Target, CDGSH iron-sulfur domain-containing protein 1-like from Elasmobranchii (sharks and rays), possibly one domain of it: MSEGQVQGGTRVEAPGQTWASGLQQKPHWIILPLTVGVMVGGYFLYRMIRSKIERNSRVNRAISKDVAKVVHSFDIEDLGDNTAFCRCWRSSKFPYCDGSHEKHNLETRDNVGPLIITKLA

Starting binder, a nanobody: QVQLQESGGGLVQSGGSLRLSCAASRNISDFLKMGWYRQAPGNQRELVASILDNGRTGYVDSVKGRFTISRDIAENTVYLQMNSLNPEDTAVYYCKGPEFPGGNFYDYWGKGTQVTVSS

Modelled complex:
Amino acid sequence: MSEGQVQGGTRVEAPGQTWASGLQQKPHWIILPLTVGVMVGGYFLYRMIRSKIERNSRVNRAISKDVAKVVHSFDIEDLGDNTAFCRCWRSSKFPYCDGSHEKHNLETRDNVGPLIITKLA
Amino acid sequence: QVQLQESGGGLVQSGGSLRLSCAASRNISDFLKMGWYRQAPGNQRELVASILDNGRTGYVDSVKGRFTISRDIAENTVYLQMNSLNPEDTAVYYCKGPEFPGGNFYDYWGKGTQVTVSS
């Protein structure tokens, strides 16, 4: 009848366990902030590109953006013999035509022209 | 450059008729409208009649029912048929054709043709 021996629990760490184990612990500390930075940067870049695309798709890009809608009213008797109104939303003297529709058409392969109101007599 | 040339003026007795012609150096369908104007001595040039690119016509009240503006696109010519003439119609008659290149209106004028109505 022999009772089990209590062996002294001495740990013997094998020579050759290496500093390589510590190197594997470092990458997640660097990878986490790098991946967050890439995702945040990617989100802002996406937002910038999408915002630019949305602005460029608008008919009115720049005229009187401080009002809810752009409206002009004229008394027909106050118009001259010939009056040309802009339909391209690019005129520097909006609502009047300045010929900007010609540049717009060349750049976009469009066929926009002014609205012309004229007096017969 | 557009050139307009009027013809058909002359001397006519009161109650008579004349037909004025305005020949254009290029296609008249390219004009917004064409018109006849007249200027009596000592007066400002005044509109008489006009015709749009869509064929609609307009007349000043003093000539309604007596004058008729028309055009022949194939001949590049605008006409003014003047009936029931009276001495008050005596003037130099001018043809006019506005264009709208590059956002600007340009008026082209003919040299004029004399119409004289004797009593």
């Amino acid at each position: 009848m022999s009772e089990g021996q209590v062996q002294g629990g001495t740990r013997v760490e094998a020579p050759g366990q290496t500093w390589a184990s510590g190197l594997q612990q470092k990458p997640h500390w660097i990878i986490l902030p790098l991946t967050v930075g890439v995702m945040v940067g990617g989100y802002f870049l996406y937002r910038m590109i999408r915002s630019k695309i949305e602005r460029n798709s608008r008919v009115n890009r720049a005229i009187s953006k401080d009002v809810a809608k752009v409206v002009h009213s004229f008394d027909i008797e106050d118009l001259g013999d010939n009056t040309a109104f802009c339909r391209c939303w690019r005129s520097s003297k909006f609502p009047y035509c300045d010929g900007s529709h010609e540049k717009h058409n060349l750049e976009t392969r469009d066929n926009v022209g002014p609205l012309i109101i004229t007096k017969l007599a | 450059q557009v050139q307009l040339q009027e013809s058909g003026g002359g001397l006519v007795q009161s109650g008579g008729s004349l037909r004025l012609s305005c020949a254009a150096s290029r296609n008249i369908s390219d004009f917004l409208k064409m018109g006849w104007y007249r200027q009596a001595p000592g007066n400002q040039r005044e509109l008489v009649a006009s015709i749009l690119d869509n064929g609609r016509t307009g007349y000043v009240d003093s000539v309604k029912g007596r004058f008729t503006i028309s055009r022949d696109i194939a001949e590049n010519t605008v006409y003014l048929q003047m009936n029931s003439l009276n001495p008050e119609d005596t003037a130099v008659y001018y043809c006019k054709g506005p264009e709208f290149p590059g956002g600007n209106f340009y008026d082209y004028w003919g040299k004029g043709t004399q119409v004289t109505v004797s009593s």

Residues are numbered sequentially along each chain as shown. Proteins of the target's family hold an iron-sulfur cluster. Every structure and every outcome described here was computed, and none was measured in a laboratory.

The site on the target combined a greasy patch with polar and charged surroundings. Strand residues Asn82, Thr83, Ala84, Ile116 and Thr118 formed its center, with Pro114 and Cys97 on nearby loops, Leu120 and Ala121 in the tail, and the acids Asp81 and Glu102 toward the edges.

In the starting model, the binder's third loop (CDR3) placed Phe100 and Phe105 against the greasy patch, while Lys96 formed a salt bridge with target Asp81 and the backbone of Gly102 hydrogen-bonded to target Glu102. In the first loop (CDR1), Leu32 met Ile116, and Lys33 paired with Asp81 and hydrogen-bonded to Thr118 and the backbone of Lys119. Ser50 and Leu52 in the second loop (CDR2) met Leu120, and framework residue Leu47 met Ala121. Each variant below was compared with the parent, the best design up to that point.

## Variant 1: methionine in place of Phe105

Phe105, in CDR3, lay against target Asn82, Thr83, Ala84 and Ile116. The edit kept a greasy side chain but removed the aromatic ring.

Introducing methionine was predicted to lower the binder's affinity for the target, so the parent stayed. The model gave no reliable placement for the variant, leaving its contacts unknown. A flexible chain probably covered this patch less well than a flat ring.

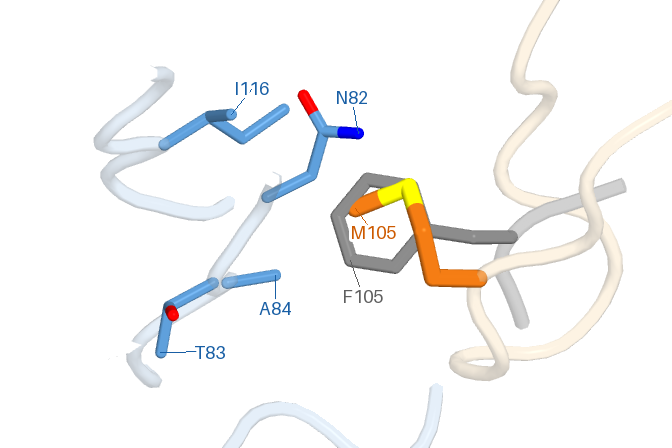
Methionine in place of Phe105, with the old side chain in gray, the new one in orange and target residues Asn82, Thr83, Ala84 and Ile116 in blue. Dashes in these pictures mark polar contacts in a single prediction; the description keeps to bonds found in a majority of the models.

## Variant 2: isoleucine in place of Leu52

Leu52, in CDR2, rested against target Leu120. Isoleucine is the same size and just as greasy, but branches closer to the backbone.

Predicted outcome: no real change in affinity, and the parent was kept. Ile52 still met Leu120. Elsewhere, the salt bridge between binder Lys96 and target Asp81 disappeared from the model. The similar size and greasiness of the two side chains likely explain the even result.

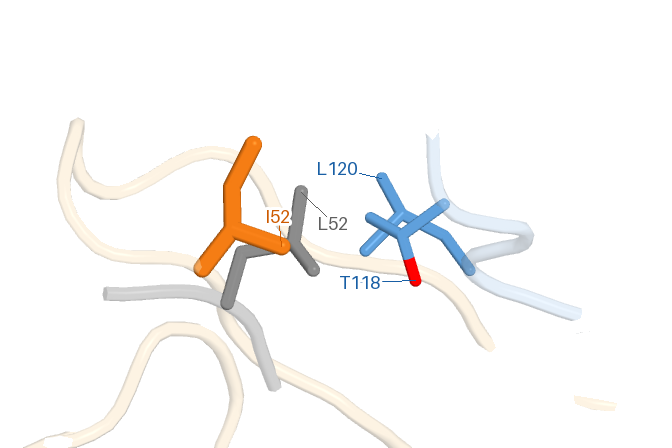
Isoleucine in place of Leu52, drawn with target residues Thr118 and Leu120.

## Variant 3: asparagine in place of Arg56

Arg56, also in CDR2, only grazed target Leu120. Asparagine is shorter and carries no charge.

When this edit was modeled, the complex with the target was strongly destabilized, by prediction, and the parent remained. No dependable pose came with the result. The light contact in the parent does not explain so large a drop; losing arginine's length and positive charge may have mattered, but the model does not show how.

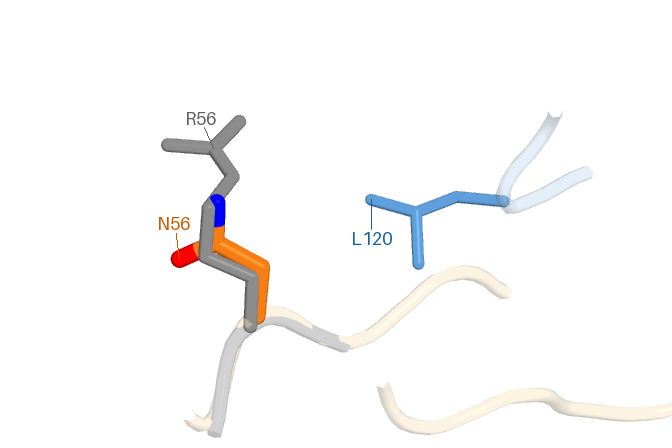
Asparagine in place of Arg56, with the variant laid onto the earlier design's pose and target residue Leu120 drawn.

## Variant 4: serine in place of Thr57

Thr57, next along CDR2, made only slight contact with target Leu120. Serine keeps the hydroxyl and drops a methyl group.

This was an edit that, by prediction, tended to leave binding alone, and the parent was unchanged. Ser57 touched Leu120 just as lightly. Phe100 lost its contact with target Ile116, and the hydrogen bond from the backbone of binder Gly102 to target Glu102 vanished, yet the ranking hardly moved. One methyl group at the margin probably counted for little.

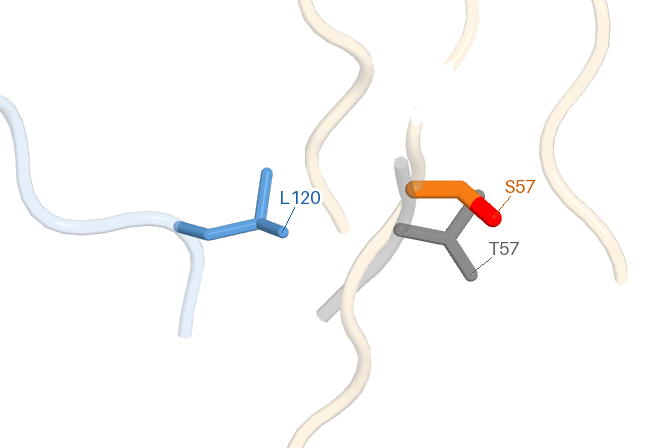
Serine in place of Thr57, drawn with target residue Leu120.

## Variant 5: leucine in place of Phe105

This edit returned to Phe105 and its contacts with target Asn82, Thr83, Ala84 and Ile116. Leucine is greasy, but smaller than phenylalanine and not aromatic.

Against the target, the leucine variant was predicted to be a worse binder than the parent, which was therefore retained. Again there was no trustworthy pose to inspect. As with methionine, the loss of the ring is the likeliest reason.

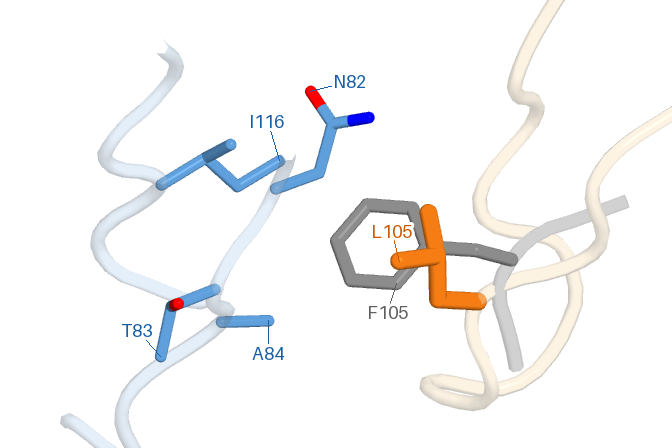
Leucine in place of Phe105, drawn with target residues Asn82, Thr83, Ala84 and Ile116.

## Variant 6: tryptophan in place of Phe105

The same position was edited once more, with the same four target residues around it. Tryptophan is aromatic like phenylalanine, but larger, and its ring system carries an N-H group.

From what the model says, tryptophan likely enhances binding, and this variant became the new parent. Trp105 kept all four contacts and added a hydrogen bond to the backbone of target Asn82. Phe100's contact with Ile116 and Gly102's backbone hydrogen bond to Glu102 were both lost. The wider aromatic surface and the added hydrogen bond plausibly outweighed those losses.

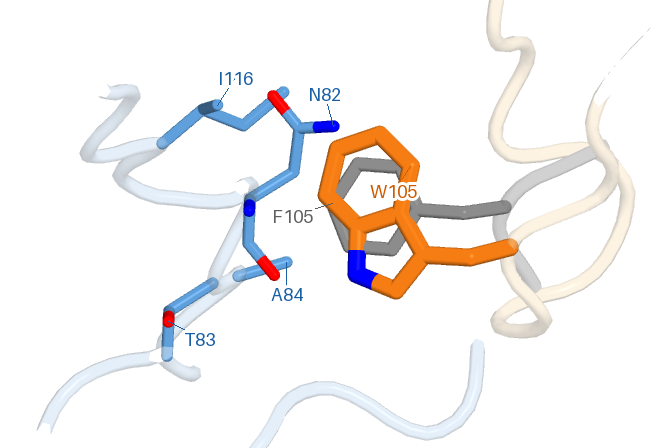
Tryptophan in place of Phe105, drawn with target residues Asn82, Thr83, Ala84 and Ile116.

## Variant 7: serine in place of Leu52

In the new parent, Leu52 still sat against target Leu120. Serine is small and polar, a much bigger change than isoleucine had been.

Introducing serine was predicted to keep the affinity for the target about the same, and the parent held its place. Ser52 still contacted Leu120, though Leu32 lost its contact with target Thr118. Leucine's extra greasy bulk apparently contributed little here.

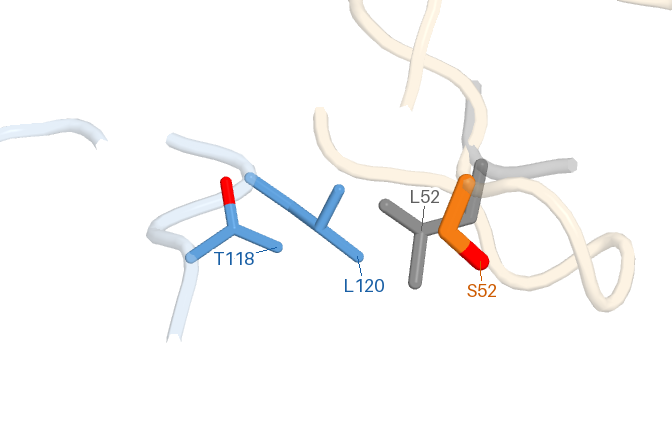
Serine in place of Leu52, drawn with target residues Thr118 and Leu120.

## Variant 8: tyrosine in place of Phe100

Phe100, in CDR3, now met target Ala84, Cys97 and Pro114. Tyrosine adds a single hydroxyl to the ring.

Predicted outcome: a loss of affinity, with the parent carried on. Tyr100 gained a hydrogen bond to target His101 and touched Pro114 and Ile116, but gave up Ala84 and Cys97. The polar hydroxyl likely suited this greasy pocket poorly, and the new hydrogen bond did not make up for it.

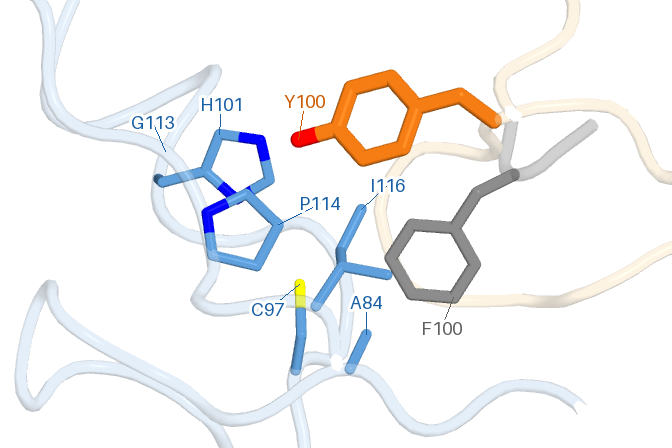
Tyrosine in place of Phe100, drawn with target residues Ala84, Cys97, His101, Gly113, Pro114 and Ile116.

## Variant 9: phenylalanine in place of Gly103

Binder Gly103, in CDR3, brushed past target Lys93, Cys97, Asp98 and Gly99. Phenylalanine puts a large ring where there had been no side chain.

When phenylalanine was modeled here, the complex was predicted to be severely destabilized, and the parent stood. The variant had no reliable pose. A bulky ring probably had too little room so close to the target.

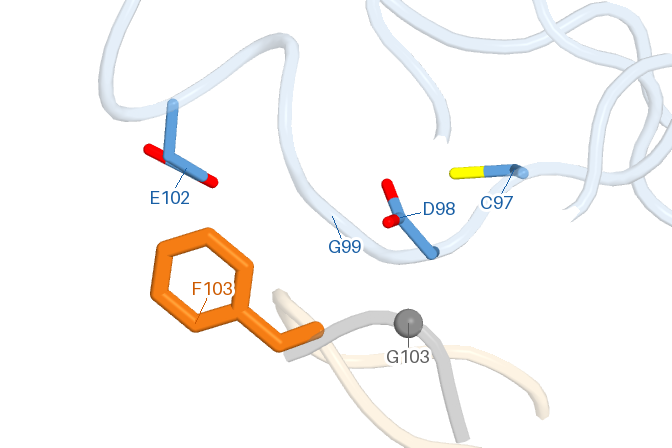
Phenylalanine in place of Gly103, drawn with target residues Cys97, Asp98, Gly99 and Glu102.

## Variant 10: phenylalanine in place of Leu32

Leu32, in CDR1, touched target Ile116 and Thr118. Phenylalanine stays greasy and adds an aromatic ring.

The edit was one that, by prediction, tended to improve binding, and it was carried forward as the new parent. Phe32 met Asn82 and Ile116. Gly102's backbone hydrogen bond to target Glu102 returned, while the salt bridge from Lys96 to Asp81 was lost. The larger greasy surface is the likely source of the gain.

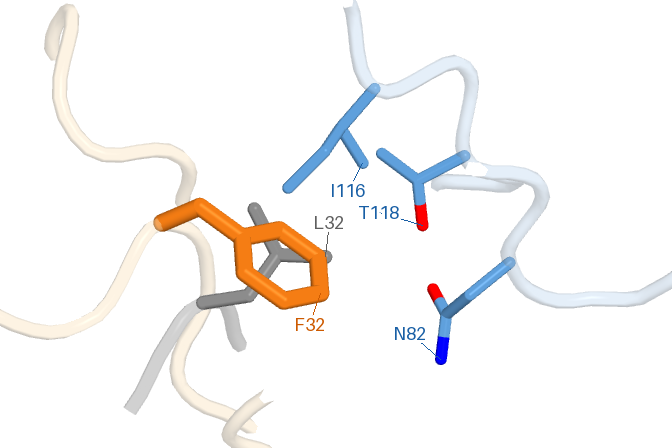
Phenylalanine in place of Leu32, drawn with target residues Asn82, Ile116 and Thr118.

## Variant 11: aspartate in place of Gly58

Binder Gly58, in CDR2, skimmed target Leu120 and Ala121. Aspartate adds a side chain with a negative charge.

Regarding the target, the aspartate variant was predicted to be a far worse binder than the parent, which stayed in place. It had no dependable pose. A charge beside two greasy residues, with nothing evident to balance it, is a reasonable explanation.

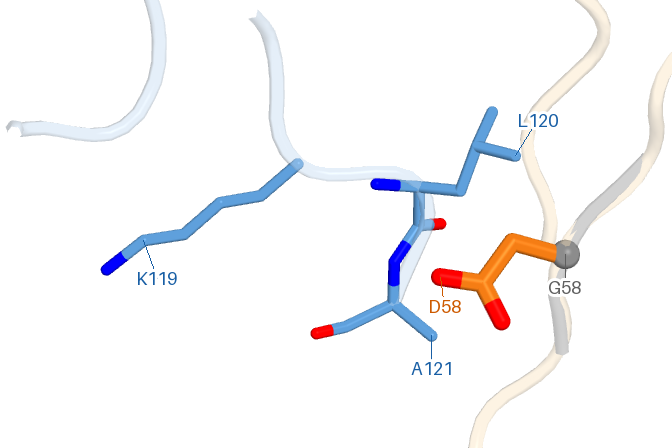
Aspartate in place of Gly58, with the variant laid onto the earlier design's pose and target residues Lys119, Leu120 and Ala121 drawn.

## Variant 12: arginine in place of Gly103

Gly103 still lay lightly along target Lys93, Cys97, Asp98 and Gly99. Arginine is long and positively charged.

From what the model says, arginine likely diminishes binding, and the parent was kept. Arg103 came near target Glu102 but made only faint contact. Binder Pro101 gained Ala84, Pro114 and Ile116, while Phe100 lost Ala84 and Cys97, and Lys33 lost its salt bridge with Asp81. The added bulk probably disturbed the neighboring contacts.

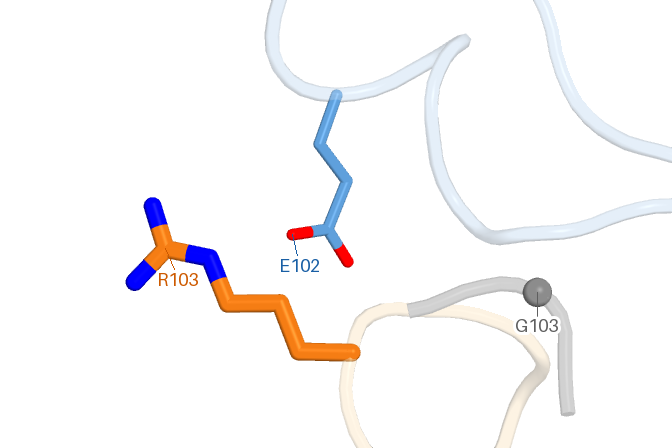
Arginine in place of Gly103, with the old binder laid onto the new pose and target residue Glu102 drawn.

## Variant 13: serine in place of Thr57

This edit had been tried on the starting design; here it was made on a parent carrying Trp105 and Phe32. Thr57 still only skirted target Leu120.

Introducing serine was again predicted to keep the affinity roughly level, so the parent did not change. Ser57 made the same faint contact, and the salt bridge between Lys33 and target Asp81 dropped out. As before, the missing methyl group seemed to matter little.

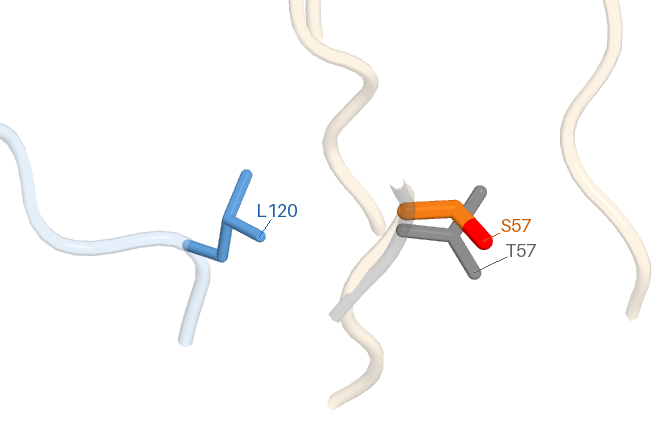
Serine in place of Thr57 on the later parent, drawn with target residue Leu120.

## Variant 14: threonine in place of Pro98

Pro98, in CDR3, just reached target Asn82. Threonine replaces proline's rigid ring with a small side chain bearing a hydroxyl.

Predicted outcome: a gain of affinity, making this variant the new parent. Thr98 touched Asn82 no more than proline had. Phe32 and Leu52 both gained target Thr118, but Phe32 lost Asn82, Lys33 lost its salt bridge with Asp81, and Gly102's backbone hydrogen bond to Glu102 went too. These mixed changes do not clearly explain the gain.

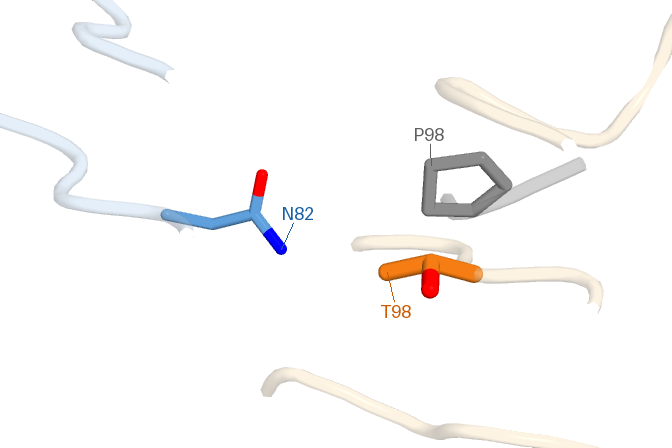
Threonine in place of Pro98, drawn with target residue Asn82.

## Variant 15: glutamate in place of Lys33

Lys33, in CDR1, now hydrogen-bonded to target Asn82, Thr118 and the backbone of Lys119. Glutamate reverses its charge.

When glutamate was modeled, the complex was predicted to be greatly destabilized, and the parent remained. No reliable pose was available. With target Asp81 close by, a second negative charge would likely be repelled where a positive one had been welcome.

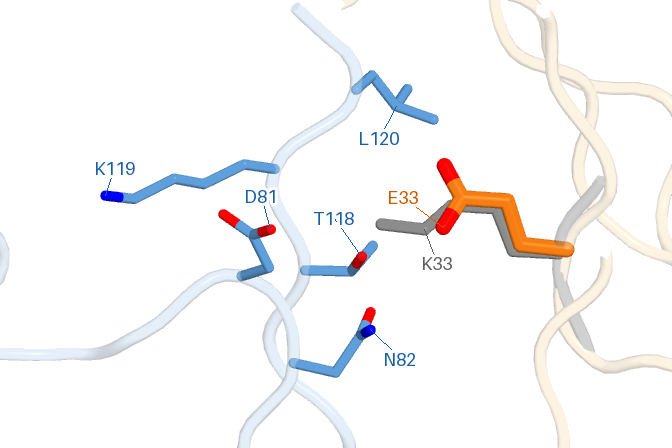
Glutamate in place of Lys33, with the variant laid onto the earlier design's pose and target residues Asp81, Asn82, Thr118, Lys119 and Leu120 drawn.

## Variant 16: histidine in place of Asn104

Asn104, in CDR3, had no lasting contact with the target. Histidine is larger and has an aromatic ring.

This edit, by prediction, tended to leave binding alone, and the parent was retained. His104 made no lasting contact either, which fits the flat result. Gly102's backbone hydrogen bond to Glu102 reappeared without a visible benefit.

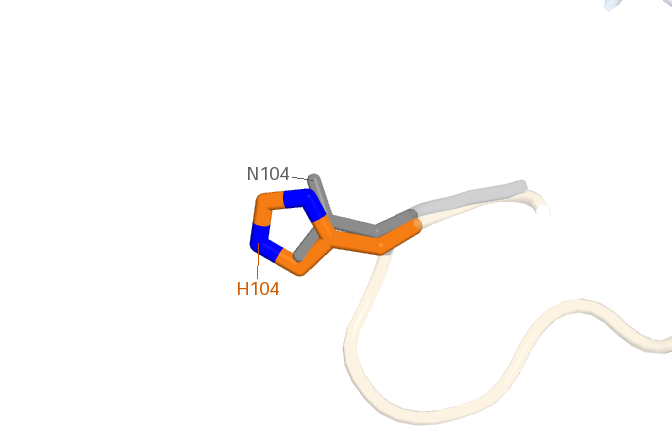
Histidine in place of Asn104, where no target residue is close enough to be drawn.

## Variant 17: serine in place of Phe32

Phe32, in CDR1, rested on target Ile116 and Thr118. Serine is small and polar.

Against the target, the serine variant was predicted to be a worse binder than the parent, which again stayed. Ser32 had only a faint contact with Ile116. The hydrogen bond from Gly102's backbone to Glu102 returned, but did not compensate. Losing the greasy ring is the likely cause.

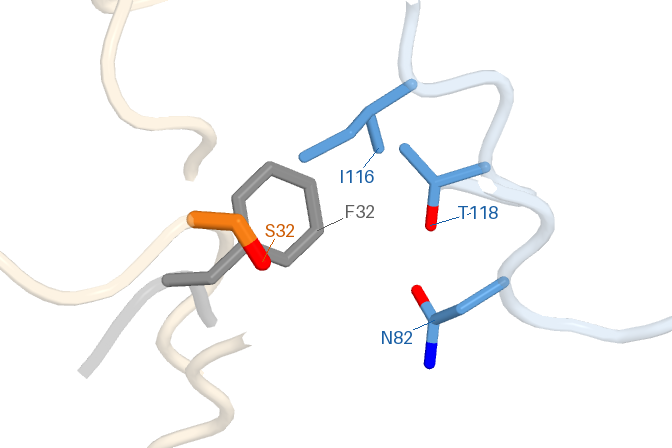
Serine in place of Phe32, drawn with target residues Asn82, Ile116 and Thr118.

## The final design

The best design overall was the variant with threonine at 98, which also carried phenylalanine at 32 and tryptophan at 105. It was predicted to bind far better than the starting binder, though the model was only moderately confident of its interface.

Final binder: QVQLQESGGGLVQSGGSLRLSCAASRNISDFFKMGWYRQAPGNQRELVASILDNGRTGYVDSVKGRFTISRDIAENTVYLQMNSLNPEDTAVYYCKGTEFPGGNWYDYWGKGTQVTVSS

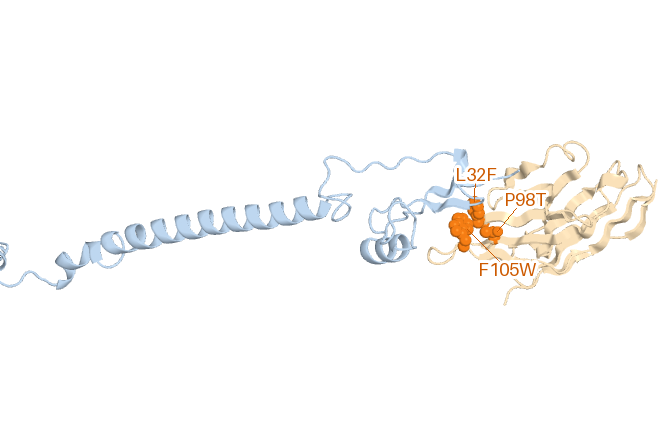
The whole final complex, with the target in pale blue, the binder in pale orange and the side chains that differ from the start as orange spheres.

## What this target wants from a binder

The predictions favor broad, greasy aromatic side chains over the patch around target Ala84, Pro114 and Ile116. At 105, tryptophan ranked above phenylalanine, and both ranked above methionine and leucine. At 32, phenylalanine beat leucine and serine. At 100, plain phenylalanine beat tyrosine, so a ring with a polar group is not automatically welcome.

Position 33 favors a positive charge near target Asp81, and reversing it was heavily penalized. Arg56 is also best kept, although its contacts do not say why. Glycine is favored at 103, where both larger side chains fared worse, and at 58, where aspartate did.

Positions 52, 57 and 104 tolerated the edits tried, which makes them poor places to expect large gains from similar changes. Threonine at 98 was favored over proline for reasons that remain unclear. The salt bridge from Lys96 and the backbone hydrogen bond from Gly102 came and went without tracking the ranking, so neither looks decisive on its own.